The target was a palmitoyl-protein hydrolase from a bilaterian animal, possibly a single domain of the protein. Its site combined hydrophobic helical surfaces with neighbouring loops.

Target sequence: MDQENTSFSVKLYIYDLSKGMARQLSSVMLGKQLDGIWHTAVVIHGEEFFYGGEGISSCPPGGTFLGHPDSVVDLGETEVTDDLFMNYLTSLGESTYSAESYKLFEHNCNTFSNEVAQFLTGRKIPSYITDLPSEVLSTPFGQALRPLLDSVAITPPGSNSINGRYGQR

Starting 63-residue minibinder: SKSEAGAVLIMMYTQLNVLKRKVEFYRRRGMDEEADRYQRKYDRLAKEAEEFYNAYYERYLKQ

This is the structural model for those sequences.
């Protein structure tokens, strides 16, 4: 009867890196509708967790250069404690979510958030975030620019891997 | 095509804005070495964006 006292809220922070430009211009300029260029992070245990070109990182909620999220989605509740979650993230960071594994379209911040959301709550993140029409970005121009686009990683100041040193400050 | 070039420019300018915000973020926190690294990334991408735009402009002007 008192197990509900140990459940923890899980939120998804959603950021549109284009600040609305993709939604306004994409149908005319691309021939397809993009509603945004999305970055996402999972918020649990008072921390914001995300994956980028430098691996898994954490910060206080809203603590990256992106500031306040453009929207927040409630992913539900979990009984996963901070200690279990940190062990899980360490395992991911040493395996499939190392910095070297980052791929702009195939293995990115949003695939990370989706996998973490499912681990914590059994729920996927909203499908519009994961349904990016990558065919536009795989054109010869987009392919030439992938290294530059991949190098723009979201990393808070002084952050390292997910070991928690950043989040304790 | 023109629409594909437009998409690439949108992505390049989005990334330039992201890089500029990163530089400002690290400067405000006194992390000048980090800010300098992102400034160099910004400068390189800005040059490539300018060259991409100029090539696009030349193609459509000469046709």
């Amino acid at each position: 009867m008192d197990q509900e006292n140990t459940s923890f809220s899980v939120k998804l922070y959603i950021y549109d890196l284009s600040k609305g430009m993709a939604r306004q211009l994409s149908s005319v300029m691309l021939g397809k509708q993009l509603d945004g260029i999305w970055h996402t992070a999972v918020v649990i245990h008072g921390e914001e967790f995300f994956y980028g070109g430098e691996g898994i990182s954490s910060c206080p909620p809203g603590g990256t250069f992106l500031g306040h999220p453009d929207s927040v989605v409630d992913l539900g509740e979990t009984e996963v404690t901070d200690d279990l979650f940190m062990n899980y993230l360490t395992s991911l960071g040493e395996s499939t979510y190392s910095a070297e594994s980052y791929k702009l379209f195939e293995h990115n911040c949003n695939t990370f958030s989706n996998e973490v959301a499912q681990f914590l709550t059994g729920r996927k993140i909203p499908s519009y975030i994961t349904d990016l029409p990558s065919e536009v970005l795989s054109t010869p121009f987009g392919q030439a620019l992938r290294p530059l686009l991949d190098s723009v990683a979201i990393t808070p100041p002084g952050s390292n891997s997910i070991n928690g040193r950043y989040g304790q400050r | 095509s023109k629409s594909e070039a437009g998409a690439v420019l949108i992505m390049m300018y989005t990334q330039l804005n992201v890089l500029k915000r990163k530089v400002e973020f690290y400067r405000r926190r006194g992390m000048d070495e980090e800010a300098d690294r992102y400034q160099r990334k910004y400068d390189r991408l800005a040059k490539e964006a300018e060259e991409f735009y100029n090539a696009y402009y030349e193609r459509y002007l000469k046709q």

All structures and binding outcomes here were computed, and none came from an assay.

The binder started with its first helix along the site. Its Ala7 and Ile10 met the target's Leu25, Met29 and Leu30, its Val18 lay against the target's Phe65 and Val152, and its Phe25 reached the target's Thr64, Phe65 and Pro157. Each variant made substitutions in the baseline, the best binder design up to that point.

## Variant 1

Relative to the baseline, Phe25Arg/Met31Pro weakened the predicted association with the target. Phe25 had covered the target's Thr64, Phe65 and Pro157, and Met31, in the binder's loop, had also met Pro157. The variant could not be placed reliably. Trading an aromatic ring for a charge may have spoiled that packing, although proline could also have disturbed the loop.

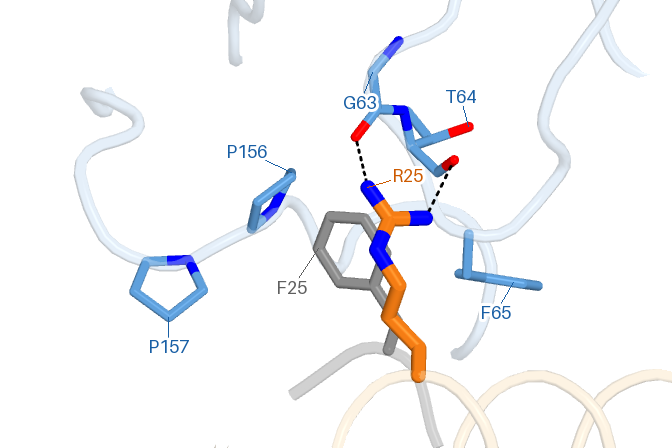
Phe25Arg near the target's Thr64, Phe65 and Pro157, with the old side chain gray, the new one orange and target residues blue. The close-ups each come from a single predicted structure, whose polar contacts are dashed; a bond that most other predictions lack is treated as absent in the text.

## Variant 2

What Gln15Met/Lys22Ile/Arg59Phe did to predicted binding was weaken it. Gln15 had rested on the target's Val152, while Lys22 had packed against the target's Phe65 and hydrogen-bonded to its Ala153 backbone. Arg59 had no lasting contact. No dependable binding arrangement emerged, perhaps because an isoleucine side chain cannot donate that hydrogen bond.

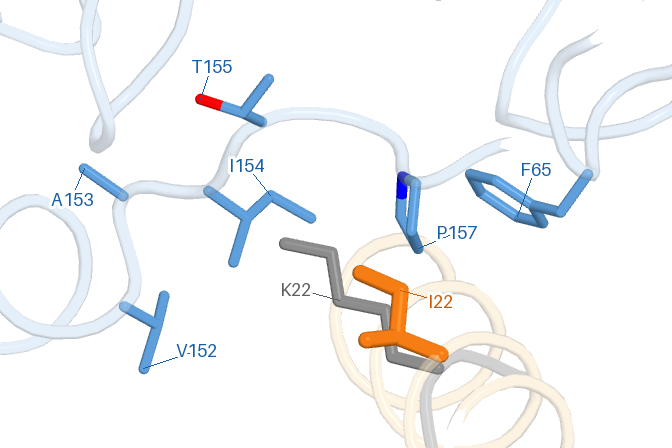
Lys22Ile beside the target's Phe65, Val152 and Ala153.

## Variant 3

Introducing Val18Leu/Arg21Glu/Lys41Arg gave essentially no shift in modelled binding. Leu18 kept valine's contacts with the target's Phe65 and Val152 and added its Leu17. Glu21 replaced a like-charge encounter with the target's Lys19 by a salt bridge, and Arg41 grazed the target's Ser151. These attractive-looking contacts brought no net gain, and the baseline stood.

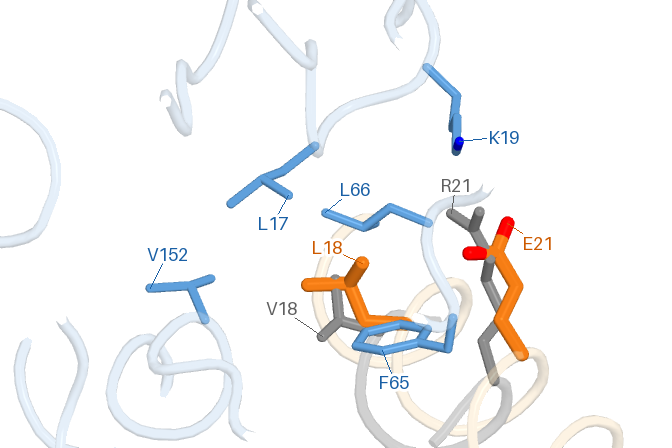
Val18Leu and Arg21Glu among the target's Leu17, Lys19, Phe65 and Val152.

## Variant 4

Met12Leu/Phe25Tyr left the design about as good a binder in the prediction. Position 12 made no sustained contact with either side chain. Tyr25 still packed on the target's Phe65 and Pro157, exchanging its Thr64 for Gly158. Keeping the aromatic ring apparently preserved enough packing, but neither substitution was carried forward.

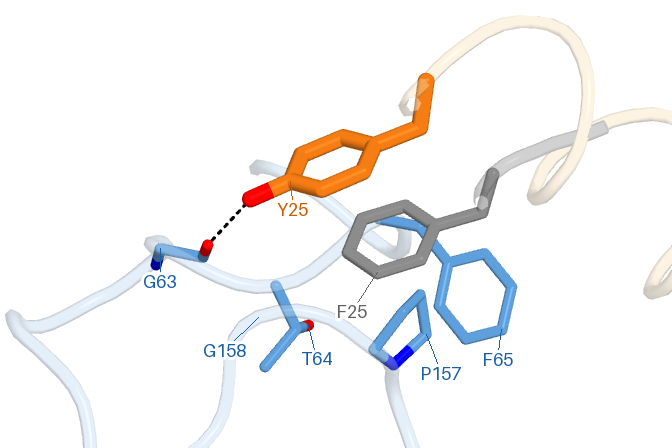
Phe25Tyr against the target's Phe65, Pro157 and Gly158.

## Variant 5

Compared with the baseline, Gln15Leu/Tyr26Lys did not appreciably alter the computed association. Leu15 reached the target's Leu149 as well as Val152, and Lys26 lay on the target's Pro157 as tyrosine had. The binder's Arg21 also picked up the target's Leu66. Position 26 seemed not to need a ring. The baseline was kept.

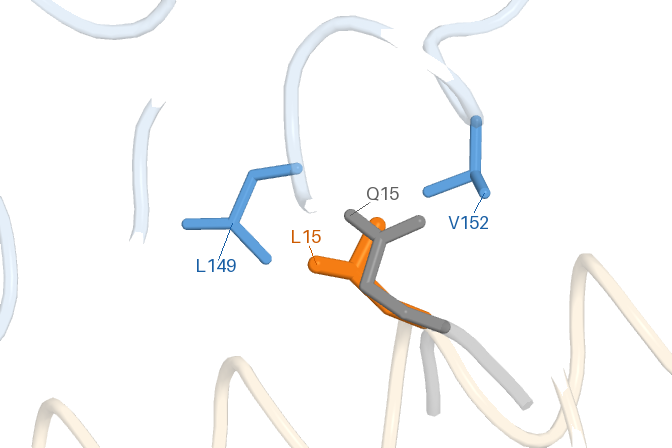
Gln15Leu next to the target's Leu149 and Val152.

## Variant 6

The expected effect of Glu4Asn/Val18Ala/Leu19Met was to weaken binding. Glu4 had touched the target's Thr139 and Val18 had sat against its Phe65 and Val152, whereas the binder's Leu19 had no regular partner. The variant's position on the target was uncertain. Alanine may have been too small for the hydrophobic space at position 18, though its effect was not isolated.

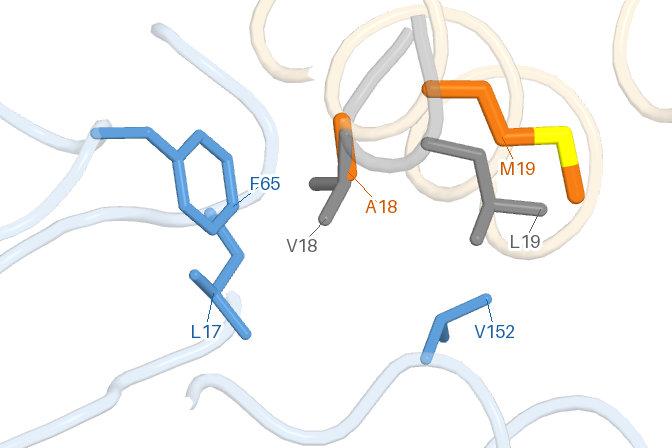
Val18Ala and Leu19Met near the target's Leu17, Phe65 and Val152.

## Variant 7

With Glu4Ala/Leu19Val/Phe25Leu came a decline in predicted binding, and no convincing complex formed. Leucine kept position 25 hydrophobic but lacked the flat face that had rested on the target's Thr64, Phe65 and Pro157. That was one plausible cause, alongside shortening Glu4 near the target's Thr139 and putting valine, a poorer helix former, at position 19.

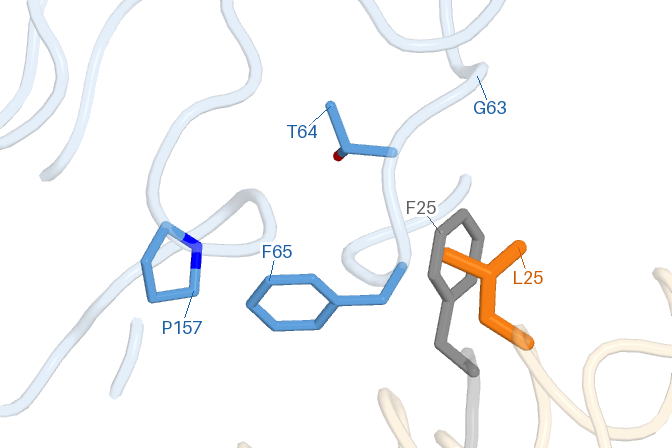
Phe25Leu beside the target's Thr64, Phe65 and Pro157.

## Variant 8

Gly6Gln/Tyr26Ile/Lys41Ala made the design a weaker binder in the model. Gly6 had only skimmed the target's Met29, Tyr26 had packed on its Pro157, and Lys41 had no persistent contact. The variant had no well-defined placement. Glutamine might have crowded the close approach at position 6, or branched isoleucine might have suited the helix poorly.

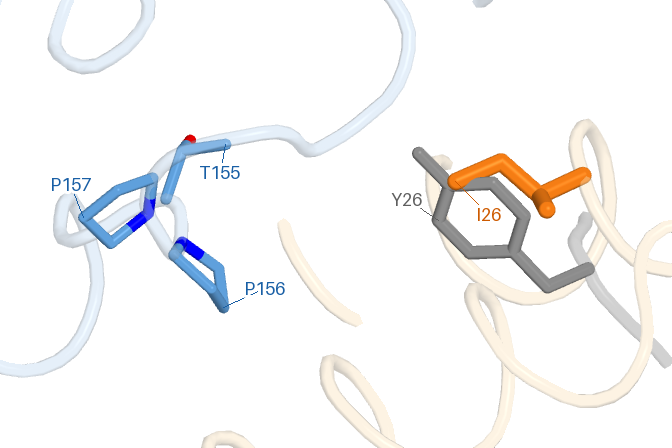
Tyr26Ile near the target's Thr155, Pro156 and Pro157.

## Variant 9

Against the baseline, Leu19Tyr/Phe25Leu/Tyr26Arg weakened the computed association, again without a trustworthy complex. The binder's Leu19 had made no steady contact, but both rings that met the target's Pro157 were now gone. Since lysine had been tolerated at position 26, losing the ring at 25 seemed the likelier cause.

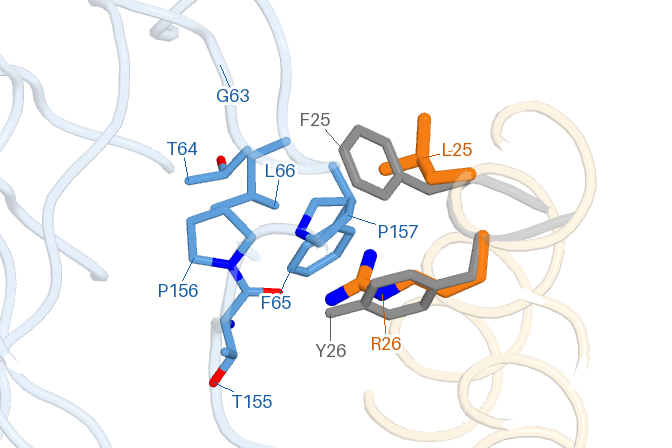
Phe25Leu and Tyr26Arg, with the variant laid onto the earlier design's pose, near the target's Thr64, Phe65 and Pro157.

## Variant 10

What Val8Arg/Gln15Arg/Asn17Ala did to predicted binding was strengthen it greatly. Arg8 gave up valine's faint contact with the target's Phe141, and Arg15 only brushed its Ser151 and Val152, where glutamine had packed on Val152. Ala17 came lightly against the target's Leu17 and Met21, and the binder's Tyr56 gained the target's Met29.

These modest contacts did not explain so large a gain. Alanine and arginine favor helices more than asparagine and valine do, so a steadier first helix was one possibility. All three substitutions entered the new baseline.

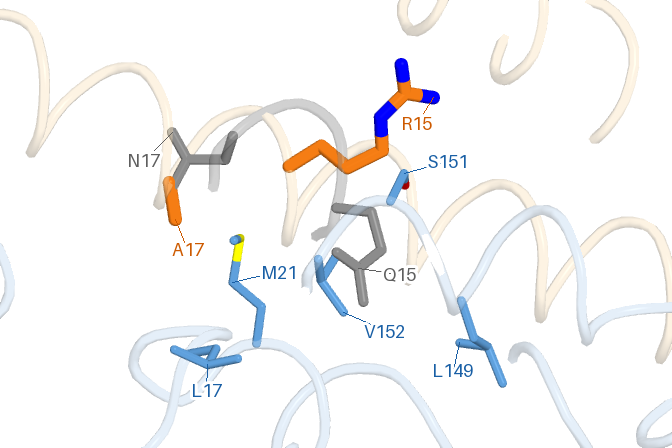
Gln15Arg and Asn17Ala with the target's Leu17, Met21, Ser151 and Val152.

## Variant 11

Introducing Phe25Lys/Tyr26Arg produced a steep decline in modelled binding, and the binder could not be located with confidence. Flexible, positively charged side chains had replaced the rings beside the target's Thr64, Phe65 and Pro157. The result again suggested that position 25 needed an aromatic face, although Arg26 could have contributed.

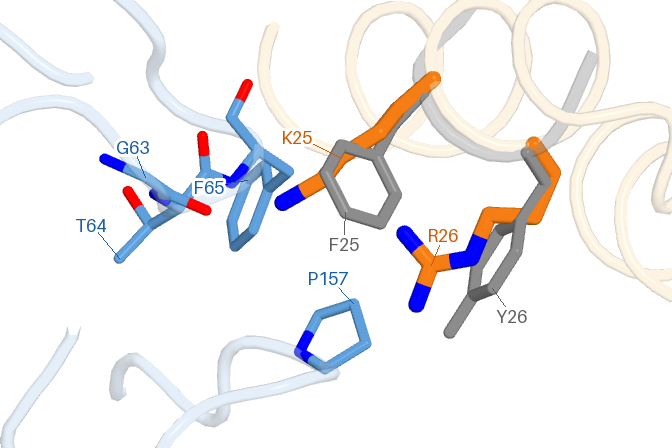
Phe25Lys and Tyr26Arg near the target's Thr64, Phe65 and Pro157, with the variant superimposed on the earlier design's pose.

## Variant 12

Lys2Met/Gly6Ala/Arg21Met left the design a much weaker predicted binder. Met2 grazed the target's Met29 but no longer its Val28, and Ala6 packed on the target's Met29 and Leu30, which glycine had only brushed. The binder's Met21 lay on the target's Lys19, Phe65 and Leu66 but lost arginine's hydrogen bond to the target's Leu17 backbone. That loss, or crowding at position 6, may have outweighed the removal of a like charge near the target's Lys19.

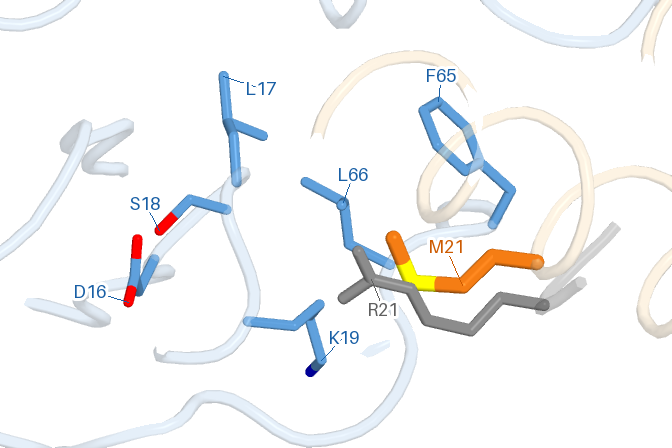
Arg21Met among the target's Leu17, Lys19, Phe65 and Leu66.

## Variant 13

Relative to the baseline, Glu50Gln/Tyr56Phe strengthened the predicted association. Both positions lay in the second helix, and position 50 had no steady contact before or after. Phe56 packed on the target's Met29 as tyrosine had, and a ring without a hydroxyl may have suited that nonpolar partner better. The binder's Lys2 also gained a hydrogen bond to the target's Val28 backbone. The pair was carried forward.

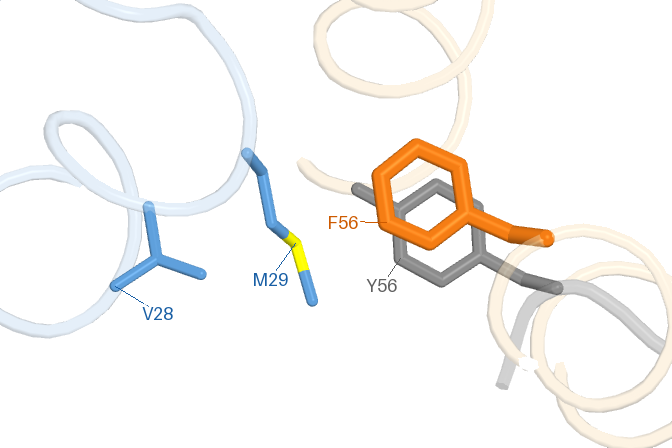
Tyr56Phe beside the target's Val28 and Met29.

## Variant 14

The computed effect of Thr14Tyr/Ala17Met was to weaken binding sharply. Thr14 had nestled against the target's Leu17, Ser18 and Ile37, and Ala17 had by now settled on the target's Lys19. With both enlarged, no reliable complex was found. This stretch of helix probably sat too close to the target to accept so much bulk.

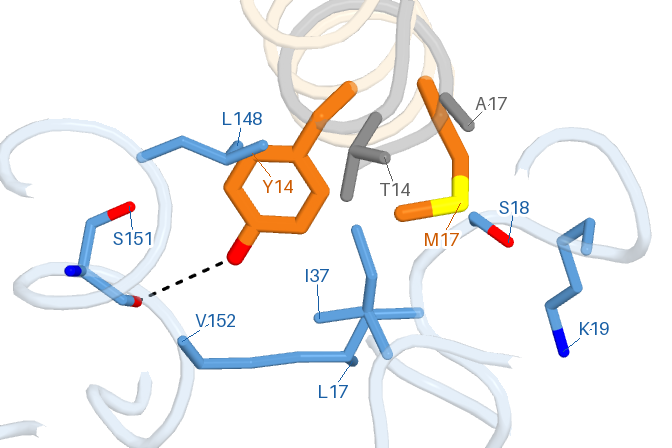
Thr14Tyr and Ala17Met near the target's Leu17, Ser18, Lys19 and Ile37.

## Variant 15

Introducing Lys2Asp/Arg8Ser/Tyr13Val brought a large decline in expected binding. Asp2 lost the hydrogen bond to the target's Val28 backbone and merely grazed its Met29. Ser8 brushed the target's Leu145 and Leu148, where arginine had no lasting contact. Val13 kept the target's Met21 but no longer reached its Leu25, and the binder's Phe25 slipped off the target's Pro156. Lost contacts and a less stable helix could both have mattered.

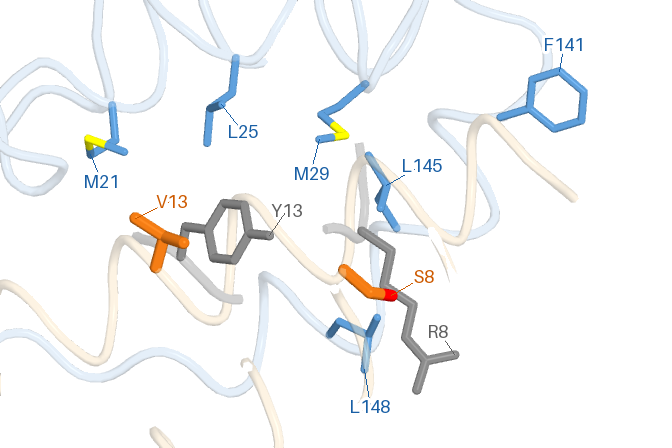
Tyr13Val and Arg8Ser with the target's Met21, Leu25, Leu145 and Leu148.

## Variant 16

Gly6Leu/Val18Ile/Phe25Tyr left the design a weaker binder by prediction. Leu6 packed on the target's Leu25, Met29 and Leu30, and Ile18 added the target's Leu17, while Tyr25 lost the target's Pro156.

Elsewhere, the binder's Ile10 exchanged the target's Ser26 for Phe141, and the target's Met29 lost the binder's Leu9 but gained its Leu61. The hydrogen bond from Lys2 also disappeared. Since Tyr25 had been tolerated earlier, the rearrangement suggested that Leu6 had displaced the start of the helix.

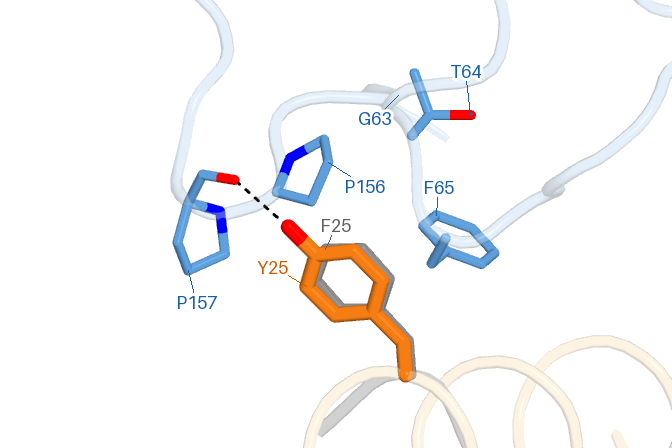
Phe25Tyr alongside the target's Thr64, Phe65 and Pro156.

## Variant 17

Compared with the baseline, Phe25Gly/Tyr53Phe greatly weakened the modelled association and left the binder's placement unresolved. Tyr53 had packed on the target's Met29 and lost only a hydroxyl. Glycine removed the whole side chain that had covered the target's Thr64, Phe65 and Pro156, and it tends to loosen helices, making it the more probable cause.

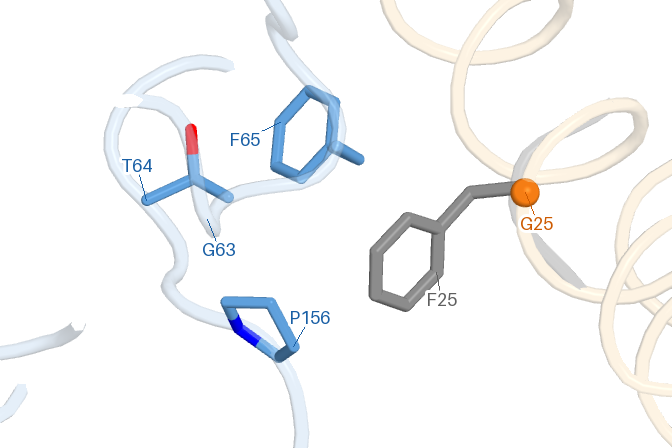
Phe25Gly near the target's Thr64, Phe65 and Pro156, with the variant overlaid on the earlier design's pose.

## Variant 18

What Ser3Gln/Phe25Val did to computed binding was weaken it severely, with no credible complex. Ser3 had only lightly touched the target's Met29 and Leu30. Valine, though hydrophobic, was probably too short to replace the ring on the target's Thr64, Phe65 and Pro156, in keeping with the other nonaromatic residues tried there.

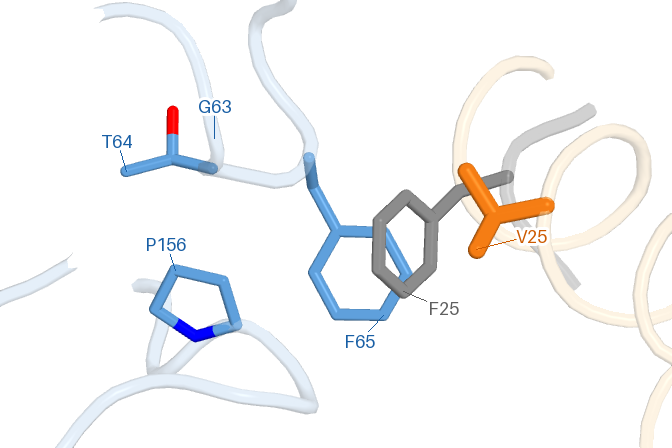
Phe25Val beside the target's Thr64, Phe65 and Pro156.

## Variant 19

With Tyr26Asp/Leu45Val came an improvement in predicted binding. Tyr26 had by then only grazed the target's Pro157, and Asp26 lightly touched its Ser159 instead. Position 45, in the second helix, had no steady contact with either side chain. The binder's Arg21 gained the target's Phe65, while Phe25 lost the target's Pro156. A small polar residue may have let the neighbouring target loop settle differently, but the contacts offered no clear explanation. Both substitutions were kept.

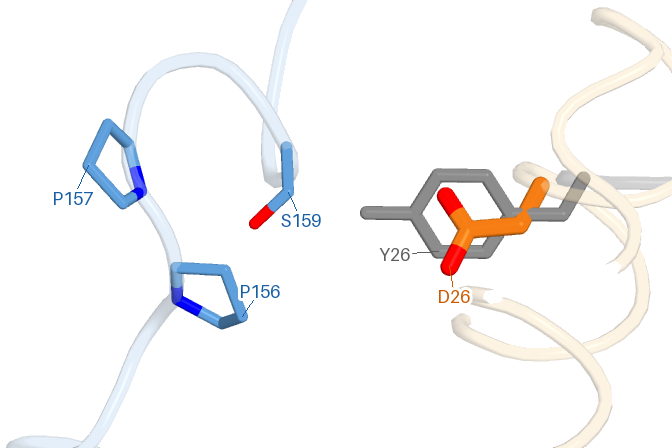
Tyr26Asp near the target's Pro156, Pro157 and Ser159.

## The final design

Variant 19 was the best overall, with a confidently modelled interface and far better predicted binding than the start. It carried Val8Arg/Gln15Arg/Asn17Ala/Tyr26Asp/Leu45Val/Glu50Gln/Tyr56Phe.

Final sequence: SKSEAGARLIMMYTRLAVLKRKVEFDRRRGMDEEADRYQRKYDRVAKEAQEFYNAFYERYLKQ

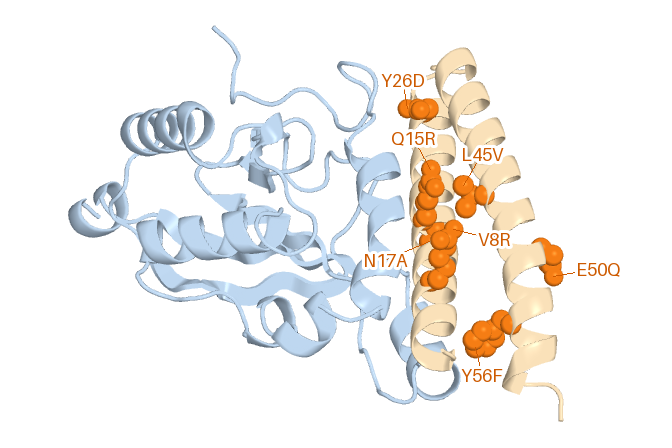
The whole final complex, with the target pale blue, the binder pale orange and the side chains that differ from the start as orange spheres.

## What the target wanted

The predictions favored a long helix with hydrophobic contacts along its length. In the final model, the binder's Ile10 lay among the target's Ala22, Leu25, Ser26, Met29 and Leu30, its Met11 met the target's Ile37 and Leu145, and its Tyr13 covered the target's Met21 and Leu25. The binder's Leu9, Tyr53 and Phe56 gathered around the target's Met29, while Val18 and Phe25 packed on the target's Phe65. The most consistent preference was for an aromatic ring at position 25, since every variant without one lost predicted binding.

Long polar side chains supplied hydrogen bonds: Lys2 to the target's Val28 backbone, Arg21 to its Leu17 backbone, Lys22 to its Ser159 backbone and Asn160, and Arg29 to its Ser159 backbone. The better designs also had arginine at positions 8 and 15 and, eventually, aspartate at 26.

The predictions favored keeping glycine at 6, compact residues at 14 and 17, and a medium-sized hydrophobic residue at 18. They argued against adding bulk where the helix ran close to the target, shrinking Tyr13, or trading hydrogen-bond donors for hydrophobic side chains. Because substitutions always came in groups, each of these preferences remained an inference.